The starting design was an antibody Fv set against a protein from Encephalitozoon cuniculi annotated as similar to the cell apoptosis-related gene TFAR19.

Target sequence: MDQSDELIRRILDERSLEALCTLKHINKEKGEGLQNMLVQHFYATRRPIVYDEYIEIAKKMEEKSSSPVVNFKRRGSFFDLDDI

Starting design: VH: QVQLVQSGGEVKKPGASVKVSCKASGYTFTDSAISWVRQAPGQGLEWMGWILPITGLTNYEQKFQGRVTMTTDTSTGTAYMELRSLTSDDTAVYYCARSSLTPSPDNPPGVMDVWGQGTTVTVSS VL: DIQLTQSPDSLAVSLGERATINCKSSQSLYFSILGRNELAWYQQKPGQPPKLLIYWASNRASGVPDRFSGSGSGTDFTLTISSLQAEDVAVYYCQQSYTSSYTFGGGTKVDIK

This is the structural model for those sequences.
């Protein structure tokens, strides 16, 4: 987690980093979830993440967390392996 | 115990499609990518692409663009690779392999640390 | 994209002797953001899937015997088996993950002389 925090500063542009920091302040669980997703995306794509990509990834996280389940749990986003 | 178990071998005719499954167990499925690698008889390893289960993002080797589709079912921890418009050149053993995406001193991202047993696909007329 | 050229294509080595396999990349594999060389080595025995041996050019994967070592940086990499054992007869592949589109070397077959 500490290594992830250091890495995220190297791979996000300034605008994306500000947006992530804001999200982590507003909702820590969602912010940490998005950060994990961004790190995995970086390791897969092998390039830094620009703001347009940040937005697309964030949208994908929200789509996953809105899965049609009767007892929807927001903490069960894309990063939660218990989600469908 | 981390394991990838693939579907059984198949015999296909030219022009057909094949869909190979790869069932993962023993780890958090969305923490890793799944790569597909094939090996024609007597030949080397050929990377086909990967899929990132957490987002569904795929990256295909140029040679397979338009003919391959990689998908996952996160509820079952299963990856799929479908190859269309088969020719005899597609006769090979097809492997799925886990590529770690979480930082670890022992299991770094970008390496294929766990492999399935392979699925033999034979394309003959 | 990145080409990996292995040499030799095959070699025969007496039991207990040193085997040396080379992998040359068409461009540097040193990934500055991560501070390491994105090069791995795999062993494949007949009828088996490949097995990871070395990652980041020089780090042994878990359970890999000490006789296997990796070295090199940038474009030139070496896999060394310090004292060849009978169970080391296999084909060895290098692989890069510097880009998102992975590439394997052509393989080096190691046999007992």

Numbering runs sequentially along each chain and follows no antibody scheme. Plausible as they may seem, all the structures and binding effects here were computed, not measured.

The Fv sat mainly on the target's helical stretch from M37 to T45 and the loop after it. Heavy-chain T30 made a backbone hydrogen bond to target Q40, while heavy-chain W50, I54 and T55 lay against target A44, M37, Q40 and K60. Heavy-chain L101, P103 and P109 gathered around target Y43. Light-chain F31, I33 and L34 covered target F42, and light-chain E38 and S97 held target R46. Each step was made on the best design so far, called the working design, and judged against it.

The first step combined heavy-chain F29M with light-chain S97D. F29, in CDR-H1, had no lasting contact with the target, while S97, in CDR-L3, made a backbone hydrogen bond to target R46. What followed was a predicted enhancement of binding, and both substitutions entered the working design. D97 kept the hydrogen bond, packed against R46 and formed a salt bridge with it, while M29 made no stable contact. Heavy-chain L52 replaced L101 against target A44, and light-chain R36 came near the similarly charged R46. A second carboxylate should suit an arginine, though neither substitution was tested alone.

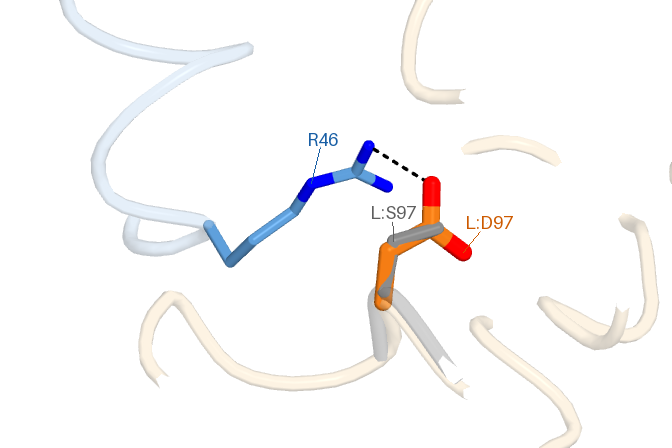
Light-chain S97D beside target R46, with the old side chain gray, the new one orange and the target residue blue. These views use one predicted model apiece and draw its polar contacts as dashes; the text follows the consensus of the predictions, so the two can differ.

Next came heavy-chain L101I with light-chain E38W. L101, in CDR-H3, rested on target Q40 and Y43, and E38, in CDR-L1, formed a salt bridge with target R46. For this variant, the predicted affinity declined sharply. I101 kept the leucine's partners, whereas W38 lay against Y43 and R46 with no charge to offer. The lost salt bridge was a plausible cause, although the isoleucine could have contributed.

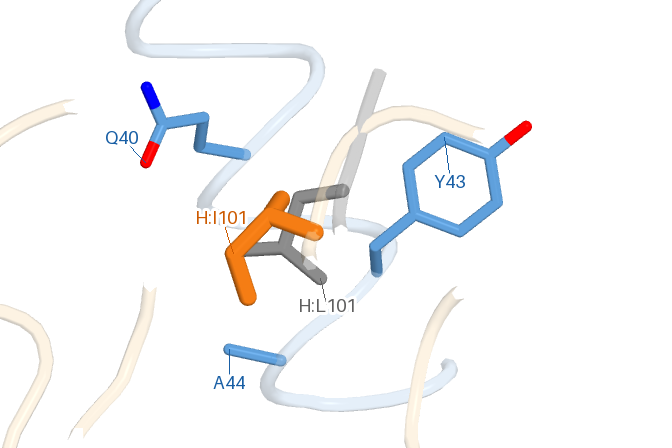
Heavy-chain L101I with target Q40, Y43 and A44.

Heavy-chain D31T/L101F changed a CDR-H1 aspartate that grazed target Q40 and the leucine lying on target Q40 and Y43. The complex was predicted to hold about as tightly as with the working design, which stayed as it was. T31 remained peripheral, and F101 reached target A44 as well. The site seemed to have room for a ring without clearly rewarding it.

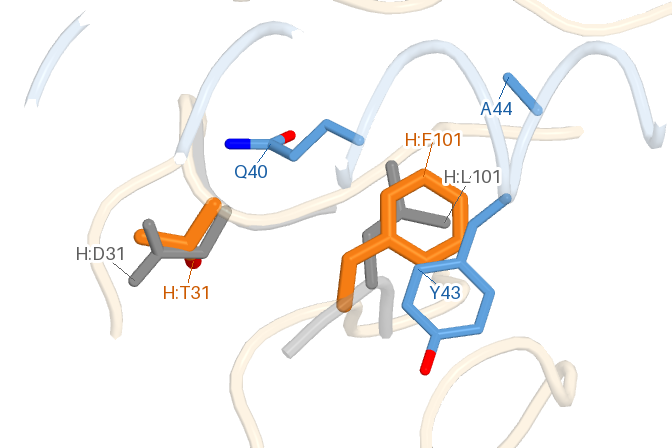
Heavy-chain D31T/L101F near target Q40, Y43 and A44.

The binder was then changed in CDR-H2 by heavy-chain W50I/T55Y. W50 leaned on target A44 and T45, while T55 by now only brushed target M37 and K60. A large impairment of predicted binding followed. I50 had no lasting hold on the target, and the pose shifted, with Y55 packing against target M37, H41 and K60 and hydrogen bonding to H41. Losing the broad tryptophan ring, accommodating the tyrosine, or both may have outweighed those new contacts.

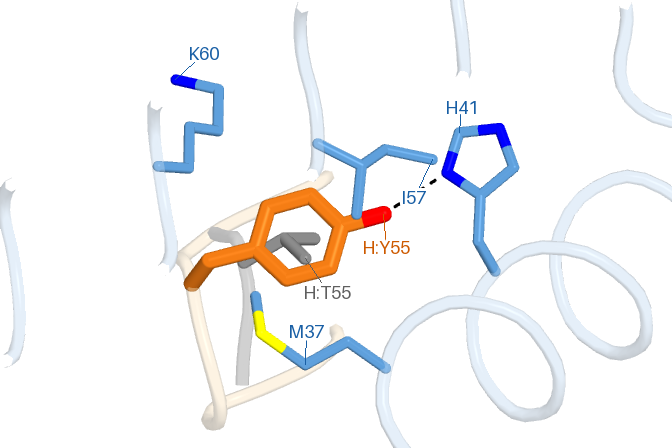
Heavy-chain T55Y with target M37, H41, I57 and K60, the old binder overlaid on the new pose.

Light-chain L34Q replaced a CDR-L1 leucine nestled against target F42 and Y43. For this variant, the computed affinity declined. Q34 only skimmed those rings and target L7. A polar amide was probably a poor match for this hydrophobic patch.

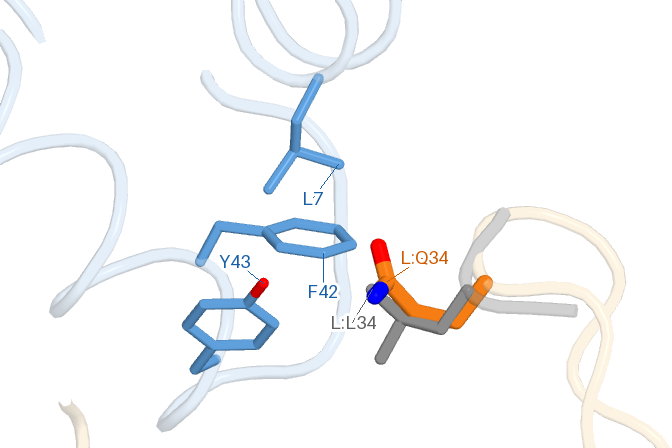
Light-chain L34Q with target L7, F42 and Y43, the old binder overlaid on the new pose.

Heavy-chain P109T altered a CDR-H3 proline that lay against target Y43. The modelled complex bound more tightly, and the substitution joined the working design. T109 packed against the same tyrosine, so the contacts did not explain the gain. Removing proline's backbone constraint may have let the loop settle differently.

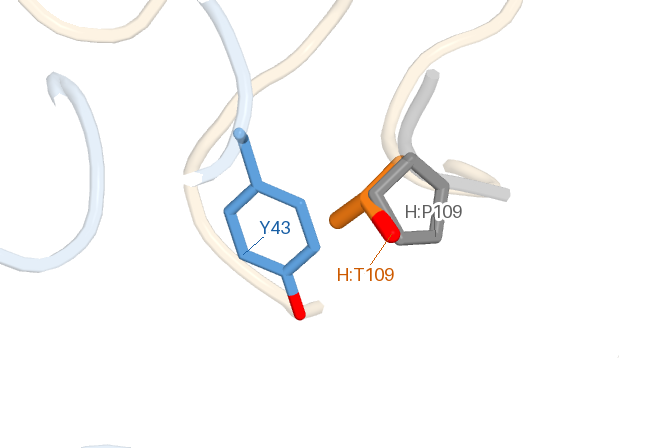
Heavy-chain P109T beside target Y43.

The next step was heavy-chain A33L/G110A. A33, in CDR-H1, had no stable target contact, and G110, in CDR-H3, just reached target R46. Predicted binding was enhanced, and both were carried forward. L33 brushed target A44 and A110 packed against target Y43, while heavy-chain W50 lost target T45 and heavy-chain P103 lost Y43. Modest additions of nonpolar bulk may have improved the fit, but their separate contributions were unknown.

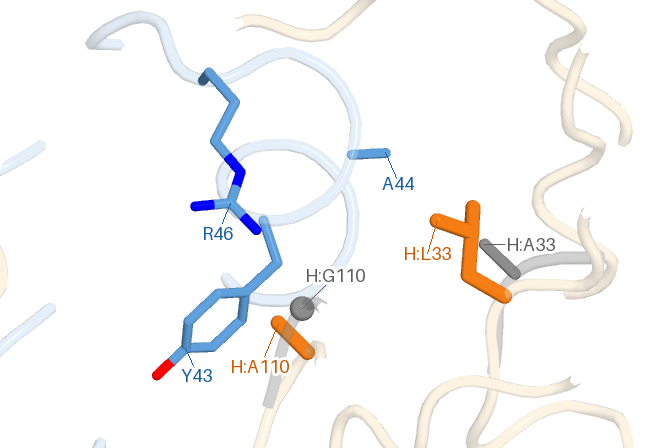
Heavy-chain A33L/G110A with target Y43, A44 and R46.

Light-chain I33L changed a CDR-L1 residue that made a backbone hydrogen bond to target R10 and rested on target F42 and P48. For this variant, the predicted affinity held steady, and the working design kept isoleucine. L33 preserved all these contacts and added packing against R10. The two isomers apparently served about equally well.

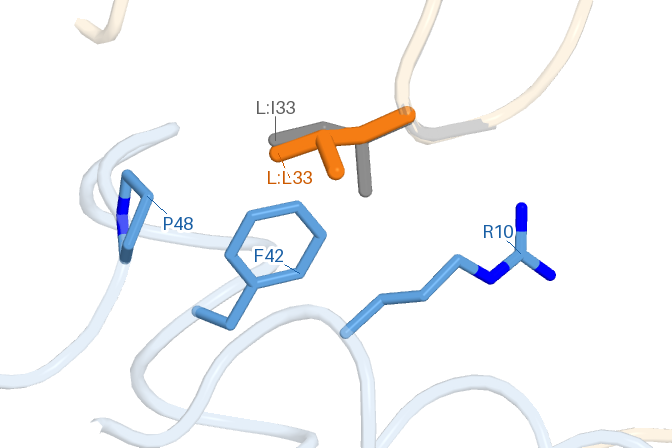
Light-chain I33L with target R10, F42 and P48, the old binder overlaid on the new pose.

Heavy-chain T109W was paired with light-chain L34M. T109 sat against target Y43, and L34 now contacted target L7, F42 and Y43. This complex was predicted to bind less tightly than that of the working design. M34 kept the leucine's partners, while W109 made only glancing contact with target V39 and Y43. Tryptophan may have been too large to sit where threonine had, though the more flexible methionine could also have carried a cost.

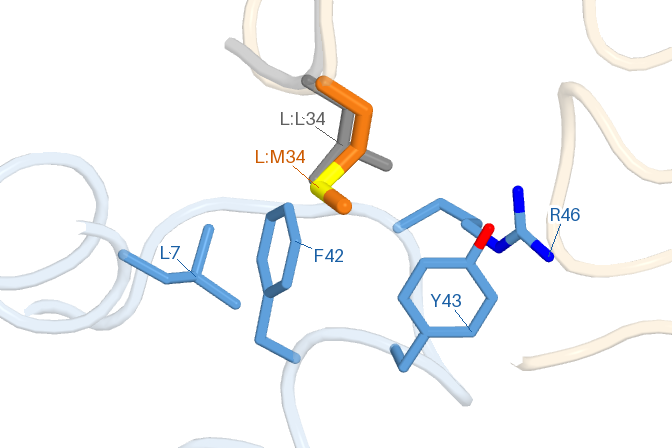
Light-chain L34M with target L7, F42, Y43 and R46.

The binder was next changed by heavy-chain L52F with light-chain I33L. L52, in CDR-H2, packed against target Q40 and A44, and I33 held target R10, F42 and P48. What followed was a severe predicted impairment. F52 kept only Q40, and light-chain L33 lost P48. Heavy-chain T30 and I54 both let go of Q40, although heavy-chain T102 gained a hydrogen bond to it and heavy-chain L33 settled onto A44. Since I33L alone had been neutral, the likelier cause was the phenylalanine disturbing the fit around Q40.

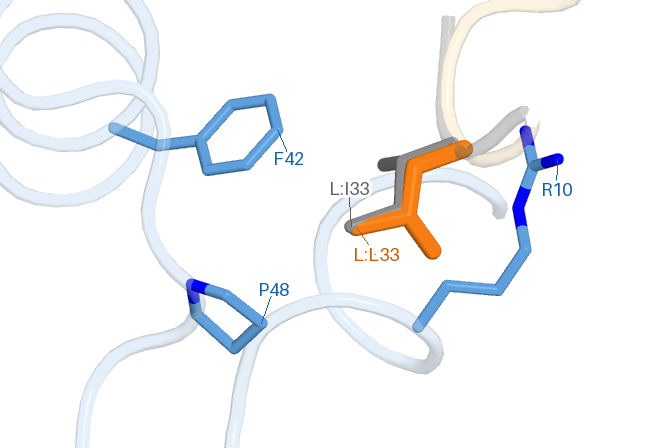
Light-chain I33L with target R10, F42 and P48, the old binder superimposed on the new pose.

Light-chain F31L replaced a CDR-L1 ring lying against target F42 and R46. For this variant, the computed affinity was little changed, and F31 stayed. L31 only grazed those residues, but heavy-chain A110 gained a backbone hydrogen bond to R46, which may have offset the lost packing.

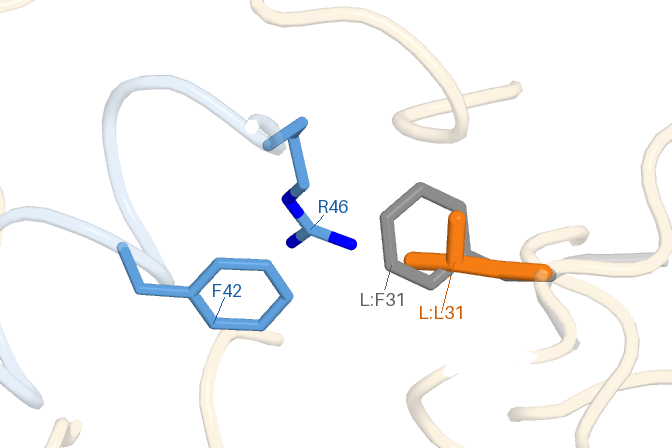
Light-chain F31L beside target F42 and R46.

Heavy-chain L33F enlarged the CDR-H1 residue that lightly touched target A44. The modelled complex bound less tightly than with the working design. Yet F33 packed against A44, heavy-chain W50 regained target T45, and heavy-chain A110 made a backbone hydrogen bond to target R46. The contacts did not account for the loss, although crowding by the ring was one possibility.

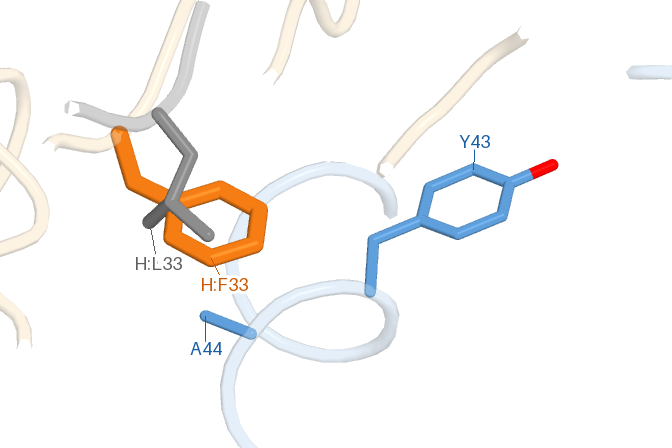
Heavy-chain L33F with target Y43 and A44.

Light-chain F31L/E38M changed both the ring against target F42 and R46 and the glutamate paired with R46. Predicted binding was impaired. L31 and M38 each barely reached R46, light-chain R36 was no longer near it, and heavy-chain L33 packed against target A44. Because F31L alone had made little difference, the result pointed to the missing salt bridge: methionine has roughly glutamate's length but none of its charge.

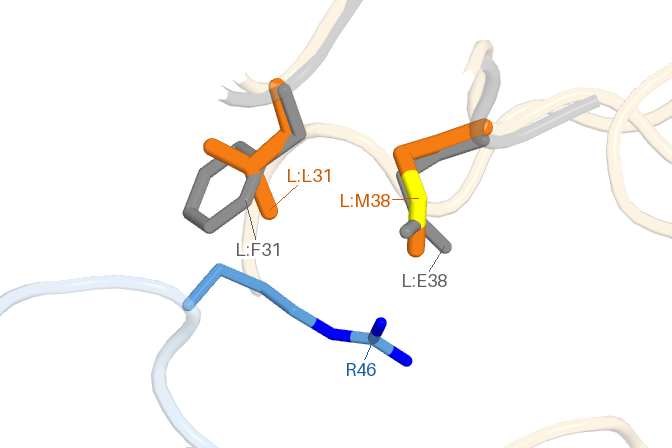
Light-chain F31L/E38M around target R46, the old binder overlaid on the new pose.

Light-chain E38L/S100P replaced the same partner of target R46 and a CDR-L3 serine resting on target T45. For this variant, the expected affinity declined. L38 hardly met R46, while P100 packed against both T45 and R46. Heavy-chain L101 and A110 also lost their packing against target Y43. Removing the charge again fitted the result, though proline's share could not be separated.

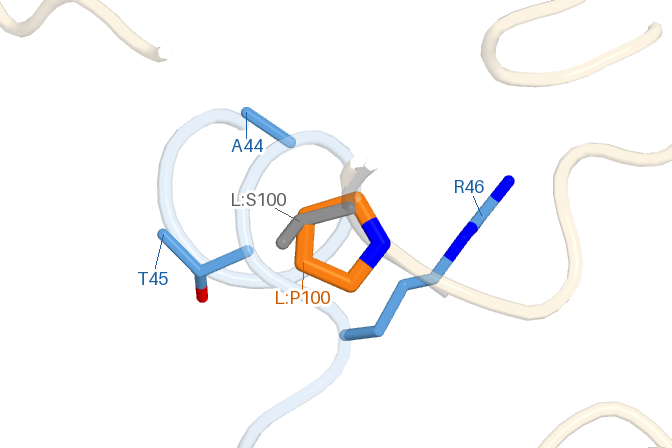
Light-chain S100P with target A44, T45 and R46, the old binder overlaid on the new pose.

Heavy-chain L52K came with light-chain I33L, replacing the leucine on target Q40 and A44 and the isoleucine on target R10, F42 and P48. The complex was predicted to bind far less tightly than that of the working design. K52 lost A44, which heavy-chain L33 picked up, and heavy-chain T30 and I54 again released Q40. Light-chain L33 packed against all the isoleucine's partners but lost the hydrogen bond to R10. Lysine and phenylalanine differ greatly in chemistry, so their similar effects suggested that heavy-chain position 52 depended on leucine's size and shape.

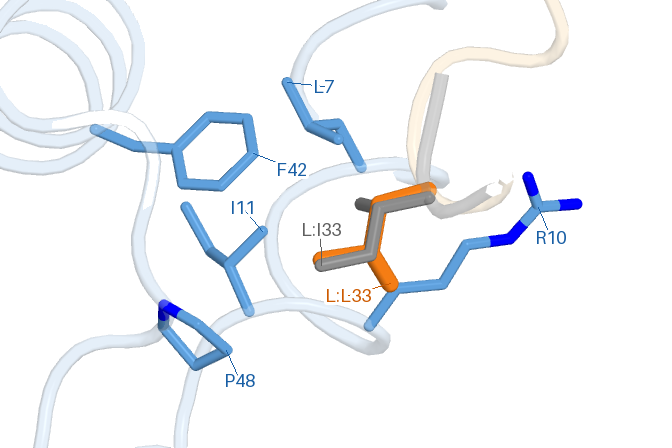
Light-chain I33L with target L7, R10, I11, F42 and P48.

The binder was then changed by heavy-chain D31E/L33I, at residues that skimmed target Q40 and A44, respectively. No net effect on binding was predicted, and neither was kept. E31 stayed at the margin despite its extra length, and I33 packed against A44. Both positions appeared to tolerate conservative changes.

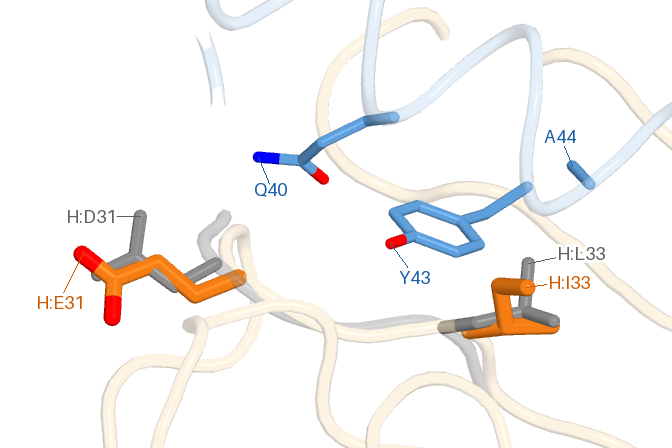
Heavy-chain D31E/L33I near target Q40, Y43 and A44.

Light-chain E38I changed only the glutamate that formed a salt bridge with target R46. For this variant, the predicted affinity fell steeply. I38 scarcely touched R46, and light-chain D97 lost its packing against that arginine. Light-chain R36 no longer lay near R46, but any relief from repulsion was evidently too small to compensate. This single substitution gave the clearest support for the inference that the charge of E38 anchored R46.

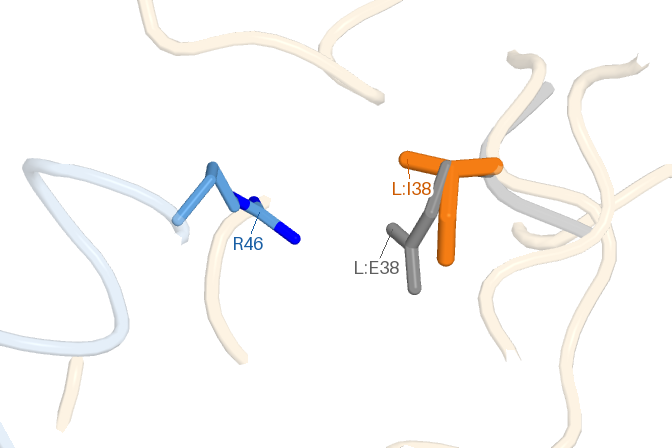
Light-chain E38I beside target R46.

Light-chain S100H put a larger side chain in place of the serine on target T45. The modelled complex bound about as tightly as with the working design, which kept serine. H100 contacted the same threonine, and its ring apparently added little.

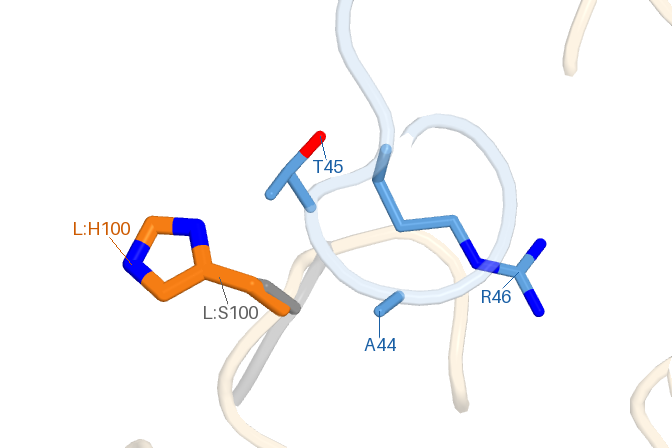
Light-chain S100H with target A44, T45 and R46.

The best design overall carried heavy-chain F29M/A33L/P109T/G110A and light-chain S97D. It was predicted to bind far better than the starting design, and its interface was modelled with confidence.

Final design: VH: QVQLVQSGGEVKKPGASVKVSCKASGYTMTDSLISWVRQAPGQGLEWMGWILPITGLTNYEQKFQGRVTMTTDTSTGTAYMELRSLTSDDTAVYYCARSSLTPSPDNPTAVMDVWGQGTTVTVSS VL: DIQLTQSPDSLAVSLGERATINCKSSQSLYFSILGRNELAWYQQKPGQPPKLLIYWASNRASGVPDRFSGSGSGTDFTLTISSLQAEDVAVYYCQQDYTSSYTFGGGTKVDIK

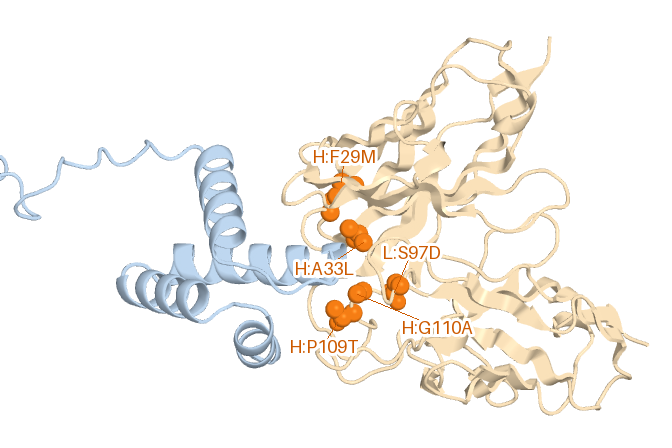
The whole final complex, with the target pale blue, the binder pale orange and the side chains that differ from the start as orange spheres.

The predictions favored a binder that met target R46 with acidic side chains at light-chain positions 38 and 97. Every variant lacking E38 fared worse, while D97 arrived as one of a beneficial pair. Around target F42, they favored nonpolar side chains at light-chain positions 31, 33 and 34, with leucine acceptable at each. Target Y43 was best served by heavy-chain L101, T109 and A110, with some latitude for a ring at 101. Along target Q40 and A44, the favored arrangement kept heavy-chain W50 and L52, a medium aliphatic residue at heavy-chain 33, and the contacts that heavy-chain T30 and I54 made to Q40.

The predictions argued against an uncharged residue at light-chain 38, glutamine at light-chain 34, phenylalanine at heavy-chain 33, and phenylalanine or lysine at heavy-chain 52. Heavy-chain W50I, T55Y and T109W were also suspect, though each was seen only in a pair. Added contacts alone were a poor guide: the models favored charge pairing at R46 and close-fitting, moderately sized replacements along the target helix.